# Designing a minibinder against an F5/8 type C domain-containing protein

The binder covers a patch of strands and adjoining loops on its target, an F5/8 type C domain-containing protein. This surface is mostly uncharged, mixing aliphatic side chains and a proline with small polar residues. The binder has 87 residues and meets it mainly through helices 3 and 4.

Target sequence: MFRDQSQNLSVAASLVPAARTATANGTGIDLQGFRAATVIVSAGTITDGTHTPKVQESDDNSAWTDVDAADLTGLLVAIISASVQEVGYRGLKRYLRVVSTVSGATTGGVYSASVIRGQPLKSPK

Starting binder sequence: MFRAFREALSELFANTPKKDFRKALKELLKEAKENGDEAFQLAADVMDKQLDLFFKNTGDTDDVDEAAMKGFYEMLQNLLKVMERLL

This is the structural model for those sequences.
Amino acid sequence: MFRDQSQNLSVAASLVPAARTATANGTGIDLQGFRAATVIVSAGTITDGTHTPKVQESDDNSAWTDVDAADLTGLLVAIISASVQEVGYRGLKRYLRVVSTVSGATTGGVYSASVIRGQPLKSPK
Amino acid sequence: MFRAFREALSELFANTPKKDFRKALKELLKEAKENGDEAFQLAADVMDKQLDLFFKNTGDTDDVDEAAMKGFYEMLQNLLKVMERLL
């Protein structure tokens, strides 16, 4: 069904949806086979704490560095209730992940960070 | 189709007891994955995976805190809006 008529997009969770009270490193998302990647941070209610997302890149899914602002088409800022943020990645590394740094959370908030991979080089799936 | 689904999701959240929400949403998503158009089927599949991940991280219990459940519902609504724009 999707393969016959889809736009060849793939969505993978880096930070799985969860109620979060602590700093977390998201899962590395492999960009191989795609020409474009977009990071989406989607939030429900943030009850307390400061939750600051950032995008990291890697060639080996093990050694991570922060993505330079020049390689992002926007800025991720502290997560607020009922919000969505999106930034494009224009860097050349193979893996992306989202890290959420959390301070001052007792109840925390519910959010996820996903990587949308698009513009496949050759019918990836 | 996306607007109708967001309204159905809102009604489901408002009218379904907390302990039954996971099951009811799974059924709604199954129907969407089987019967929606291509873009909508992709969105429904993504939401279904998000639902599974959320409850796995809460220990697969339907006795999830009400604030956390509302937060998850709101996160899904926001994610669905972004996917509607991208698809």

Every structure and binding outcome described here is a computational prediction, not a measurement. Each variant is compared with its parent, the best design so far. Residues belong to the binder unless identified as the target's.

## Glu38Asp/Leu53Phe/Glu74Gln

Problem: Glu38 grazes the target's N-terminal segment, Leu53 rests on target Val16 and Pro17, and Glu74 lies against target Gly44 while hydrogen-bonding to target Thr45. Judge Glu38Asp/Leu53Phe/Glu74Gln: does predicted binding drop?

Solution: Yes, it drops sharply, and the parent stays. No reliable binding pose emerges. Altered hydrogen bonding at position 74 or crowding at 53 could be responsible, but the effects cannot be separated.

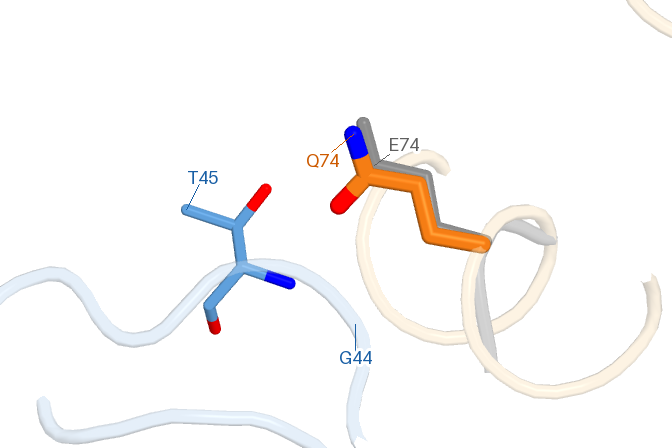
Glu74Gln laid onto the parent's pose, with the old side chain gray, the new one orange, and target Gly44 and Thr45 blue. These views use one predicted model apiece and draw its polar contacts as dashes; the discussion ignores those that don't recur across predictions.

## Leu86His

Problem: Leu86, at the end of helix 4, brushes target Leu9 and Ile116. Is the interaction likely to be reinforced by Leu86His?

Solution: No, it is likely left as is, and the parent is retained. His86 settles against target Ile116, suggesting that this edge position accommodates a more polar ring.

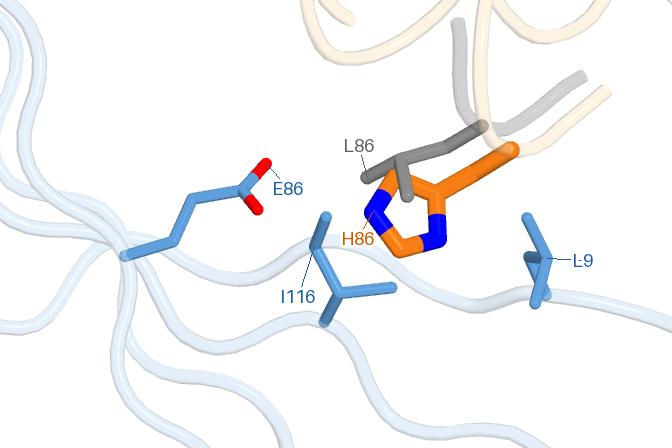
Leu86His with target Leu9, Glu86 and Ile116.

## Glu38Ala/Glu74Trp/Arg85His

Problem: Glu38 skims the target's N-terminal segment, Glu74 engages target Gly44 and Thr45, and Arg85 just reaches target Glu86. Does Glu38Ala/Glu74Trp/Arg85His outperform the parent in predicted binding?

Solution: No, it underperforms badly and is discarded. The binder cannot be placed with confidence. A bulky indole plausibly suits the target's Thr45 loop less well than a hydrogen-bond-accepting carboxylate, though the other substitutions may contribute.

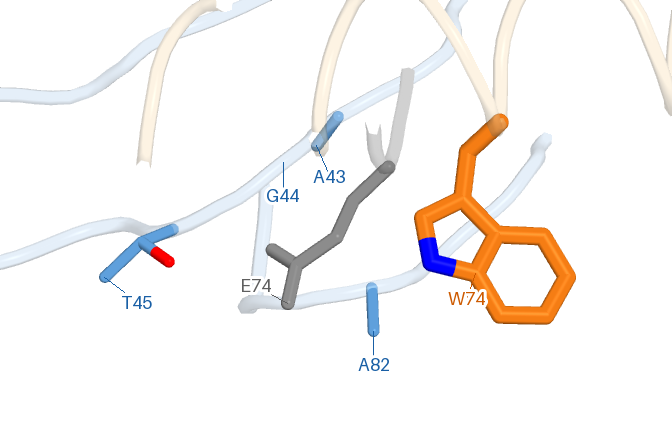
Glu74Trp with target Ala43, Gly44, Thr45 and Ala82.

## Met83Leu

Problem: Met83, on helix 4, makes only glancing contact with target Val11. Characterise the effect of Met83Leu on binding.

Solution: Favourable: predicted binding improves, and this variant becomes the parent. Leu83 only brushes target Ile116, while Gln50 gains a hydrogen bond to target Ser112. Direct contact explains little here, although the less flexible leucine may help seat the helices.

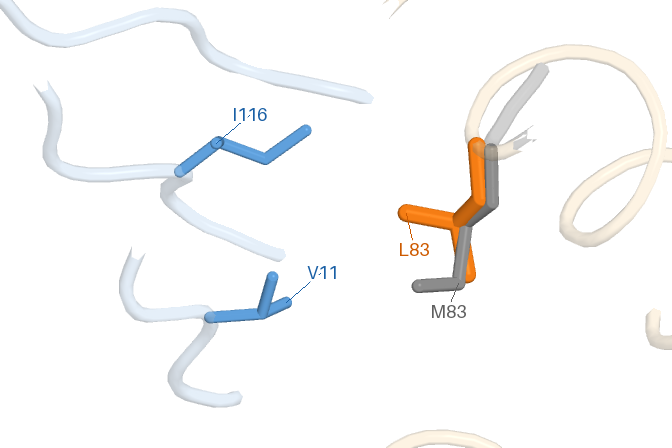
Met83Leu with target Val11 and Ile116.

## Leu42Phe/Asn57Glu

Problem: On helix 3, Leu42 rests against target Leu9, and Asn57 grazes target Pro17 and Ala18. Is binding diminished in Leu42Phe/Asn57Glu?

Solution: No, it is predicted to be enhanced, and both substitutions are kept. Phe42 spans target Leu9 and Val11, while Glu57 lies against target Val16 and Ala18. Both larger side chains appear to cover more nonpolar surface, so either could supply the gain.

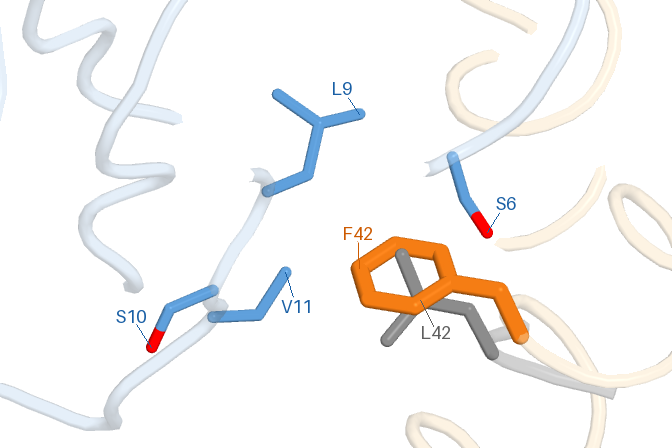
Leu42Phe with target Ser6, Leu9, Ser10 and Val11.

## Thr58Asn/Val82Ala

Problem: Thr58 has no lasting target contact, whereas Val82 sits on target Ile40 and Val84. Judge Thr58Asn/Val82Ala: does predicted binding drop?

Solution: No, it holds steady, and the parent stays. Asn58 meets target Ala18 and hydrogen-bonds to the backbone of target Pro17 and Ala19. Ala82 retains only target Val84, but Leu79 and Leu86 take up target Ile40. Phe54 and Glu57 lose some packing, so gains and losses may cancel.

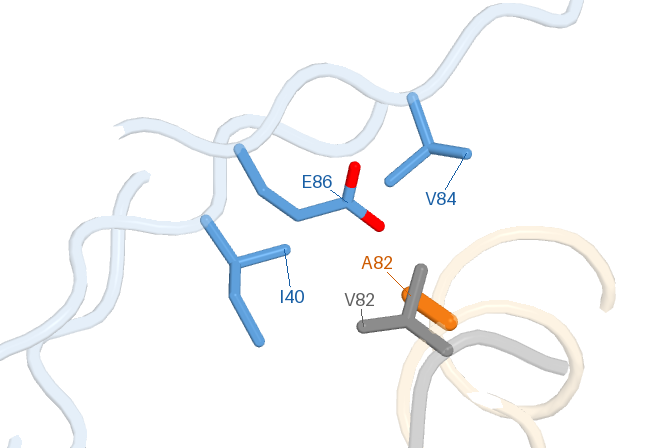
Val82Ala with target Ile40, Val84 and Glu86.

## Phe42Glu/Val46Met

Problem: Phe42 covers target Leu9 and Val11, and Val46 also touches that valine. Is the interaction likely to be reinforced by Phe42Glu/Val46Met?

Solution: No, it is likely undermined severely, and neither substitution is kept. Glu42 merely skims target Leu9 and Ser10, although Met46 still reaches target Val11. Leu83 gains packing, while Leu53, Phe54 and Glu74 each lose some. Placing a charge over a hydrophobic patch is the probable cause, though methionine's extra length may matter too.

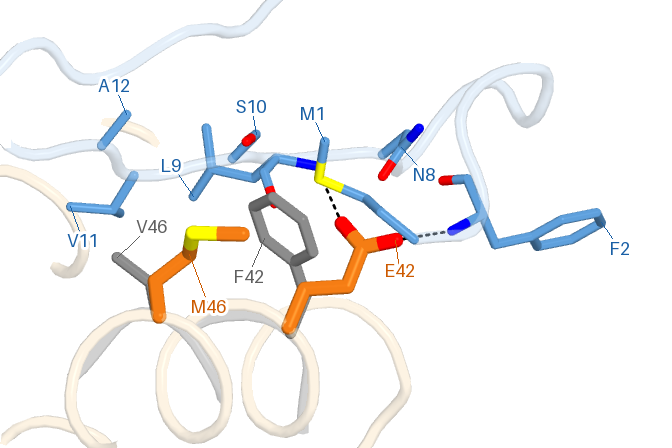
Phe42Glu/Val46Met near target Leu9, Ser10 and Val11, with the parent laid onto the variant's pose.

## Ala68Ser/Gly71Ala

Problem: On helix 4, Ala68 lightly touches target Ala19 and Val110, and Gly71 grazes target Gly44, Thr45 and Val110. Does Ala68Ser/Gly71Ala outperform the parent in modelled binding?

Solution: No, it falls far short and is set aside. No dependable complex is predicted. Glycine may permit a close approach that even a methyl group obstructs, or serine's hydroxyl may suit its nonpolar neighbours poorly.

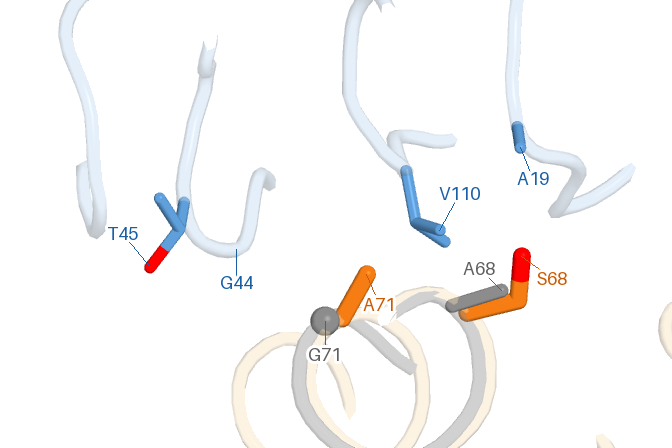
Ala68Ser/Gly71Ala laid onto the parent's pose, with target Ala19, Gly44, Thr45 and Val110.

## Leu83Ile

Problem: In the current parent, Leu83 makes no consistent contact with the target. Characterise the effect of Leu83Ile on binding.

Solution: Neutral: predicted binding is essentially unaltered, so leucine stays. Ile83 likewise lacks a steady partner, and small gains and losses appear elsewhere. The two aliphatic isomers seem interchangeable here.

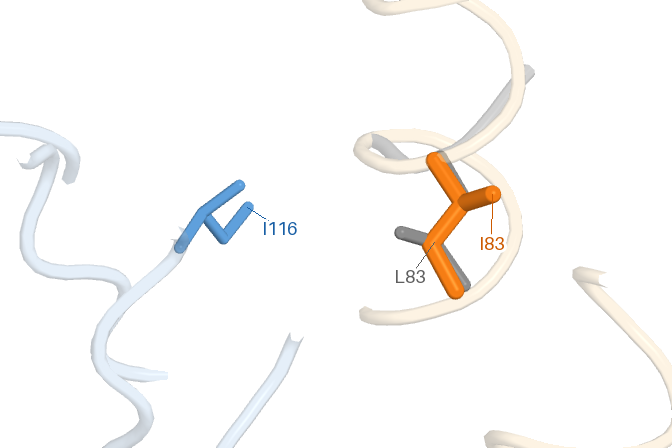
Leu83Ile with target Ile116.

## Gln50Glu/Leu53Met/Arg85Met

Problem: Gln50 touches target Pro17 and hydrogen-bonds to target Ser112 and Ser114. Leu53 covers target Val16 and Pro17, and Arg85 now forms a salt bridge with target Glu86. Is predicted binding diminished in Gln50Glu/Leu53Met/Arg85Met?

Solution: Yes, greatly, and the parent stands. The binder finds no convincing position on the target. Burying a carboxylate at position 50 is probably costly, and Met85 cannot form a salt bridge, but no single substitution can be blamed.

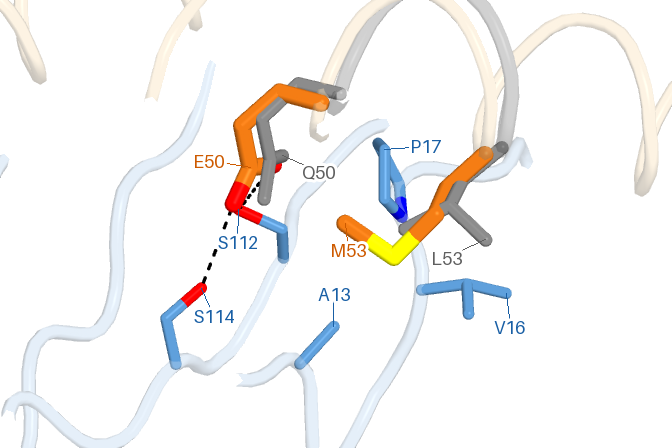
Gln50Glu/Leu53Met with target Val16, Pro17, Ser112 and Ser114.

## Glu7Lys/Glu38Gly/Lys49Leu

Problem: Glu7 on helix 1 and Lys49 on helix 3 lack steady target contacts, while Glu38 brushes target Ser6. Judge Glu7Lys/Glu38Gly/Lys49Leu: does predicted binding drop?

Solution: No, it climbs, and all three substitutions carry forward. Leu49 joins the cluster around target Val11, and Phe42 now reaches target Ile116. Lys7 has no target partner, and Gly38 only grazes target Asp4 and Ser6. The extended hydrophobic patch is the likeliest explanation, although Lys49Leu is not tested alone.

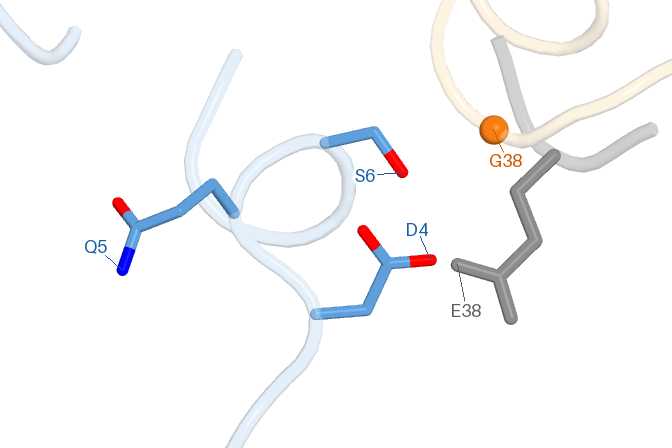
Glu38Gly with target Asp4, Gln5 and Ser6.

## Val46Ser/Phe54Ile/Leu86Gln

Problem: Val46 meets target Val11, Phe54 covers target Pro17, Ala18 and Val110, and Leu86 leans on target Ile40. Is the interaction likely to be reinforced by Val46Ser/Phe54Ile/Leu86Gln?

Solution: No, it is likely much undermined, and the parent remains. The predicted placement becomes unreliable. Making two side chains polar and shrinking another probably erodes hydrophobic packing along both helices at once.

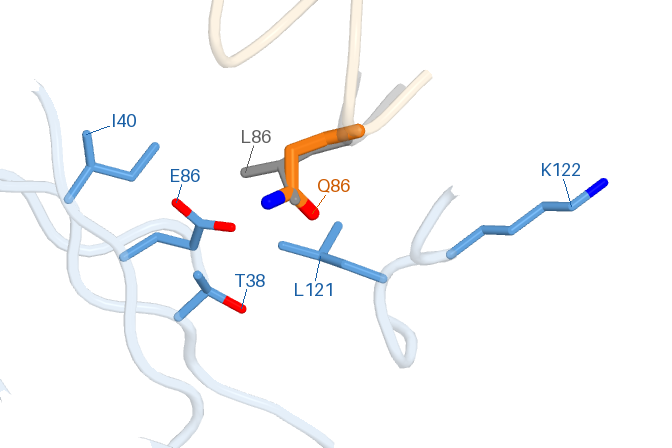
Leu86Gln laid onto the parent's pose, near target Thr38, Ile40 and Glu86.

## Phe54Val/Glu74His/Leu79Val

Problem: Phe54 lies over target Pro17, Ala18 and Val110, and Glu74 engages target Gly44 and Thr45. Leu79 touches target Ser42 and makes a backbone hydrogen bond to it. Does Phe54Val/Glu74His/Leu79Val outperform the parent in predicted binding?

Solution: No, it underperforms by a wide margin and is dropped. There is no trustworthy pose to inspect. The valines may leave gaps and favour a helix less, while histidine may fail to reproduce glutamate's hydrogen bonds.

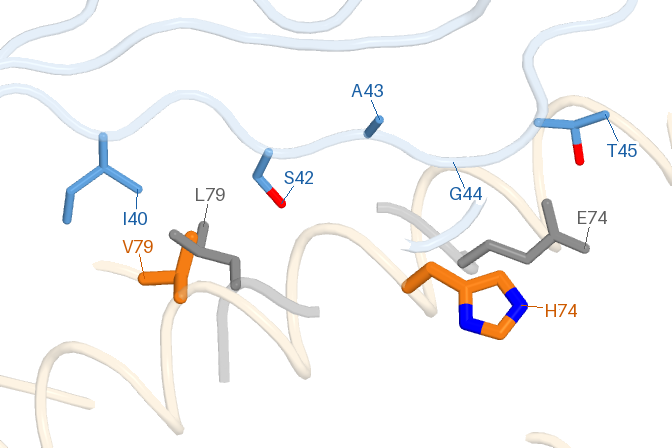
Glu74His/Leu79Val with target Ile40, Ser42, Gly44 and Thr45.

## Glu57Asp/Leu83Gln

Problem: Glu57 rests against target Val16, and Leu83 skims target Ile40 and Ile116. Characterise the effect of Glu57Asp/Leu83Gln on binding.

Solution: Unfavourable: predicted binding suffers, and the parent is kept. Neither new residue holds a target contact, although Leu49 gains one with target Ala12. Aspartate may be too short to reach target Val16, and glutamine may be too polar for a site that accepts leucine and isoleucine.

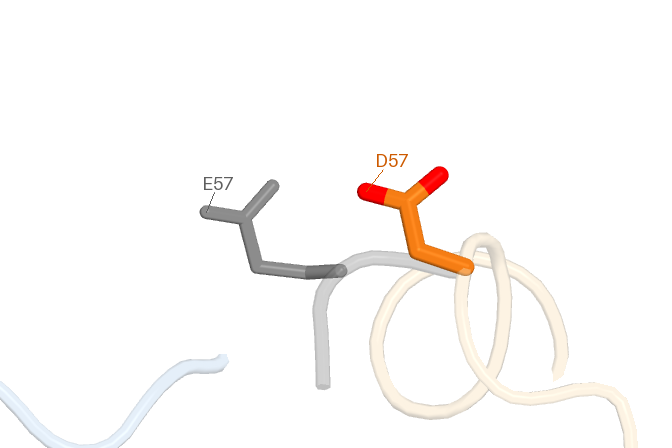
Glu57Asp, with the parent laid onto the variant's pose and no target residue close enough to draw.

## Gln50Phe/Arg85Met

Problem: Gln50 contacts target Pro17 and hydrogen-bonds to target Ser112 and Ser114, while Arg85 pairs with target Glu86. Is predicted binding diminished in Gln50Phe/Arg85Met?

Solution: Yes, it is diminished, and neither substitution is adopted. Phe50 presses against target Val11, Pro17 and Ser112, but Leu49 loses target Val11, and Phe42 loses target Ser10 and Ile116. Met85 scarcely reaches target Glu86. The ring may displace neighbouring side chains, and the missing salt bridge may add to the cost.

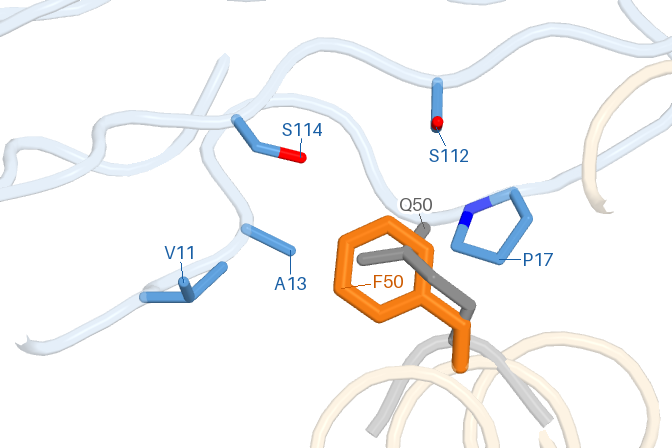
Gln50Phe with target Val11, Pro17, Ser112 and Ser114.

## Gln50Asn/Ala68Met

Problem: Gln50 sits on target Pro17 with hydrogen bonds to target Ser112 and Ser114, and Ala68 grazes target Val110. Judge Gln50Asn/Ala68Met: does predicted binding drop?

Solution: No, it climbs, making this variant the parent. Asn50 keeps target Pro17 but gives up the serine hydrogen bonds, which therefore seem dispensable. Met68 reaches target Ala19, and Phe72 gains target Val110. The added nonpolar packing may explain the gain, though neither substitution is isolated.

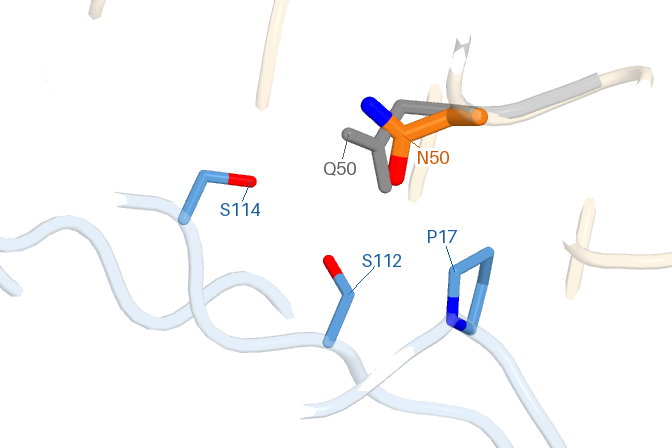
Gln50Asn with target Pro17, Ser112 and Ser114.

## Leu86Ile

Problem: Leu86 lies against target Ile40. Is the interaction likely to be reinforced by Leu86Ile?

Solution: No, it is likely left as is, and leucine stays. Ile86 only brushes target Ile40, Glu86 and Ile116, while Asn78 gains packing against target Ala82. As with histidine, exact shape seems to matter little at this edge.

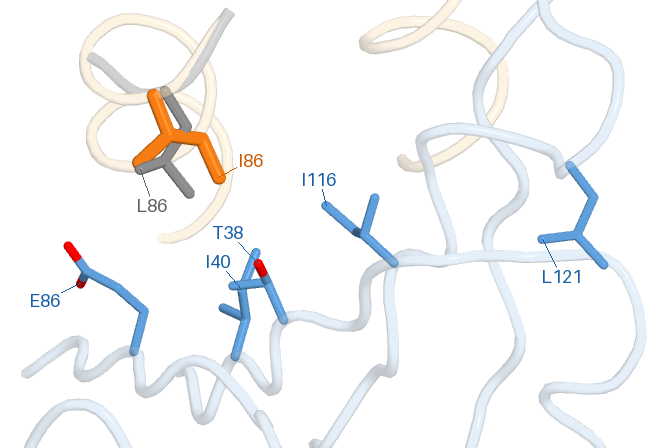
Leu86Ile with target Thr38, Ile40, Glu86 and Ile116.

## Gly38Met/Leu86Ile

Problem: Gly38 now has no persistent target contact, and Leu86 rests on target Ile40. Does Gly38Met/Leu86Ile outperform the parent in predicted binding?

Solution: No, they perform alike, and the parent is retained. Ile86 lies against target Glu86, while Met38 finds no partner. Since Leu86Ile alone is neutral, Gly38Met appears to make little difference either.

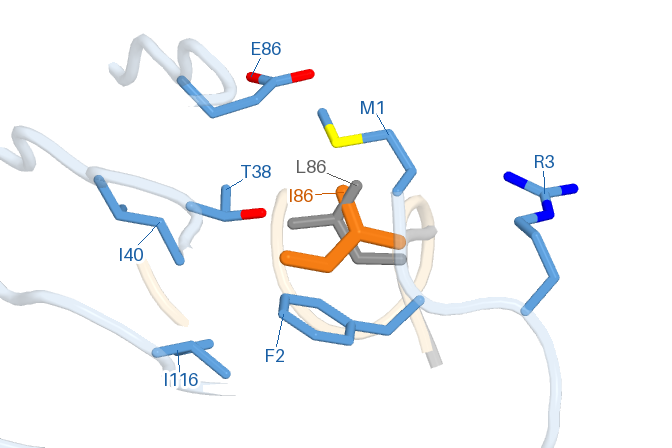
Leu86Ile near target Ile40, Glu86, Ile116 and the target's N-terminal residues.

## Leu25Ala/Gly38Met

Problem: Neither Leu25, on helix 2, nor Gly38 steadily touches the target. Characterise the effect of Leu25Ala/Gly38Met on binding.

Solution: Unfavourable: predicted binding suffers, and the parent stays. Neither new residue engages the target, so the contacts do not explain the loss. Because Gly38Met is tolerated in the previous variant, suspicion falls on Leu25Ala, which may loosen the binder's own core.

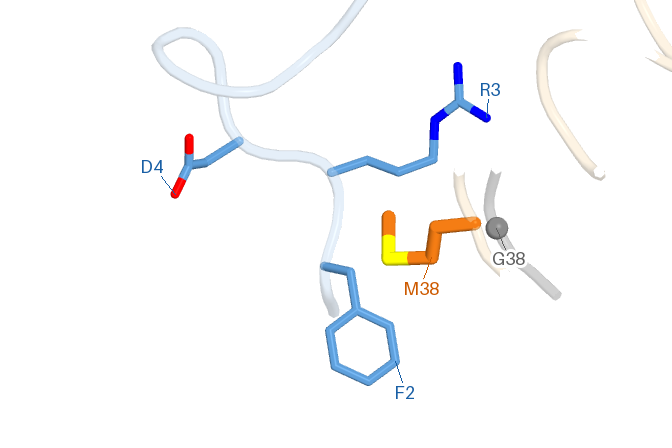
Gly38Met with target Phe2, Arg3 and Asp4.

## What this target wants from a binder

The best design carries Glu7Lys/Glu38Gly/Leu42Phe/Lys49Leu/Gln50Asn/Asn57Glu/Ala68Met/Met83Leu. It is predicted to bind far better than the starting design, and its interface is modelled with confidence.

Final binder sequence: MFRAFRKALSELFANTPKKDFRKALKELLKEAKENGDGAFQFAADVMDLNLDLFFKETGDTDDVDEAMMKGFYEMLQNLLKVLERLL

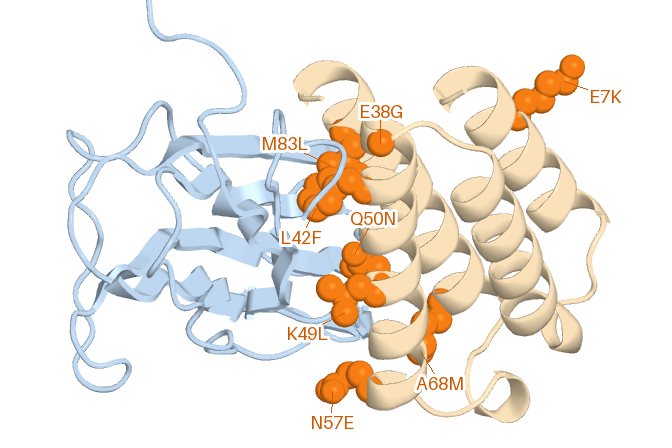
The final complex, with the target pale blue, the binder pale orange, and side chains that differ from the start as orange spheres.

On helix 3, the predictions favour broad hydrophobic coverage. Phe42, Val46 and Leu49 surround target Val11, while Leu53 and Phe54 cover the target's Pro17 loop, with the long side chain of Glu57 alongside. The best-performing variants have a neutral amide at position 50.

On helix 4, they favour nonpolar Met68, Phe72 and Met75 around the same loop and the neighbouring strands, with Leu79 and Val82 continuing the packing and leucine or isoleucine at 83. Polar contacts complete the interface: Glu74 bonds to target Thr45, Asn78 to the backbone of target Ala43 and Ala82, the binder's backbone to target Ser42, and Arg85 to target Glu86. Positions 38 and 86 appear comparatively tolerant.

The predictions argue against charged or polar residues at 42, 46 and 83, a carboxylate or aromatic ring at 50, and smaller side chains at 54 or, away from the interface, at 25. They also favour leaving Gly71, Glu74 and Arg85 in place. These cautions all come from variants with several substitutions, so each remains an inference about the individual position.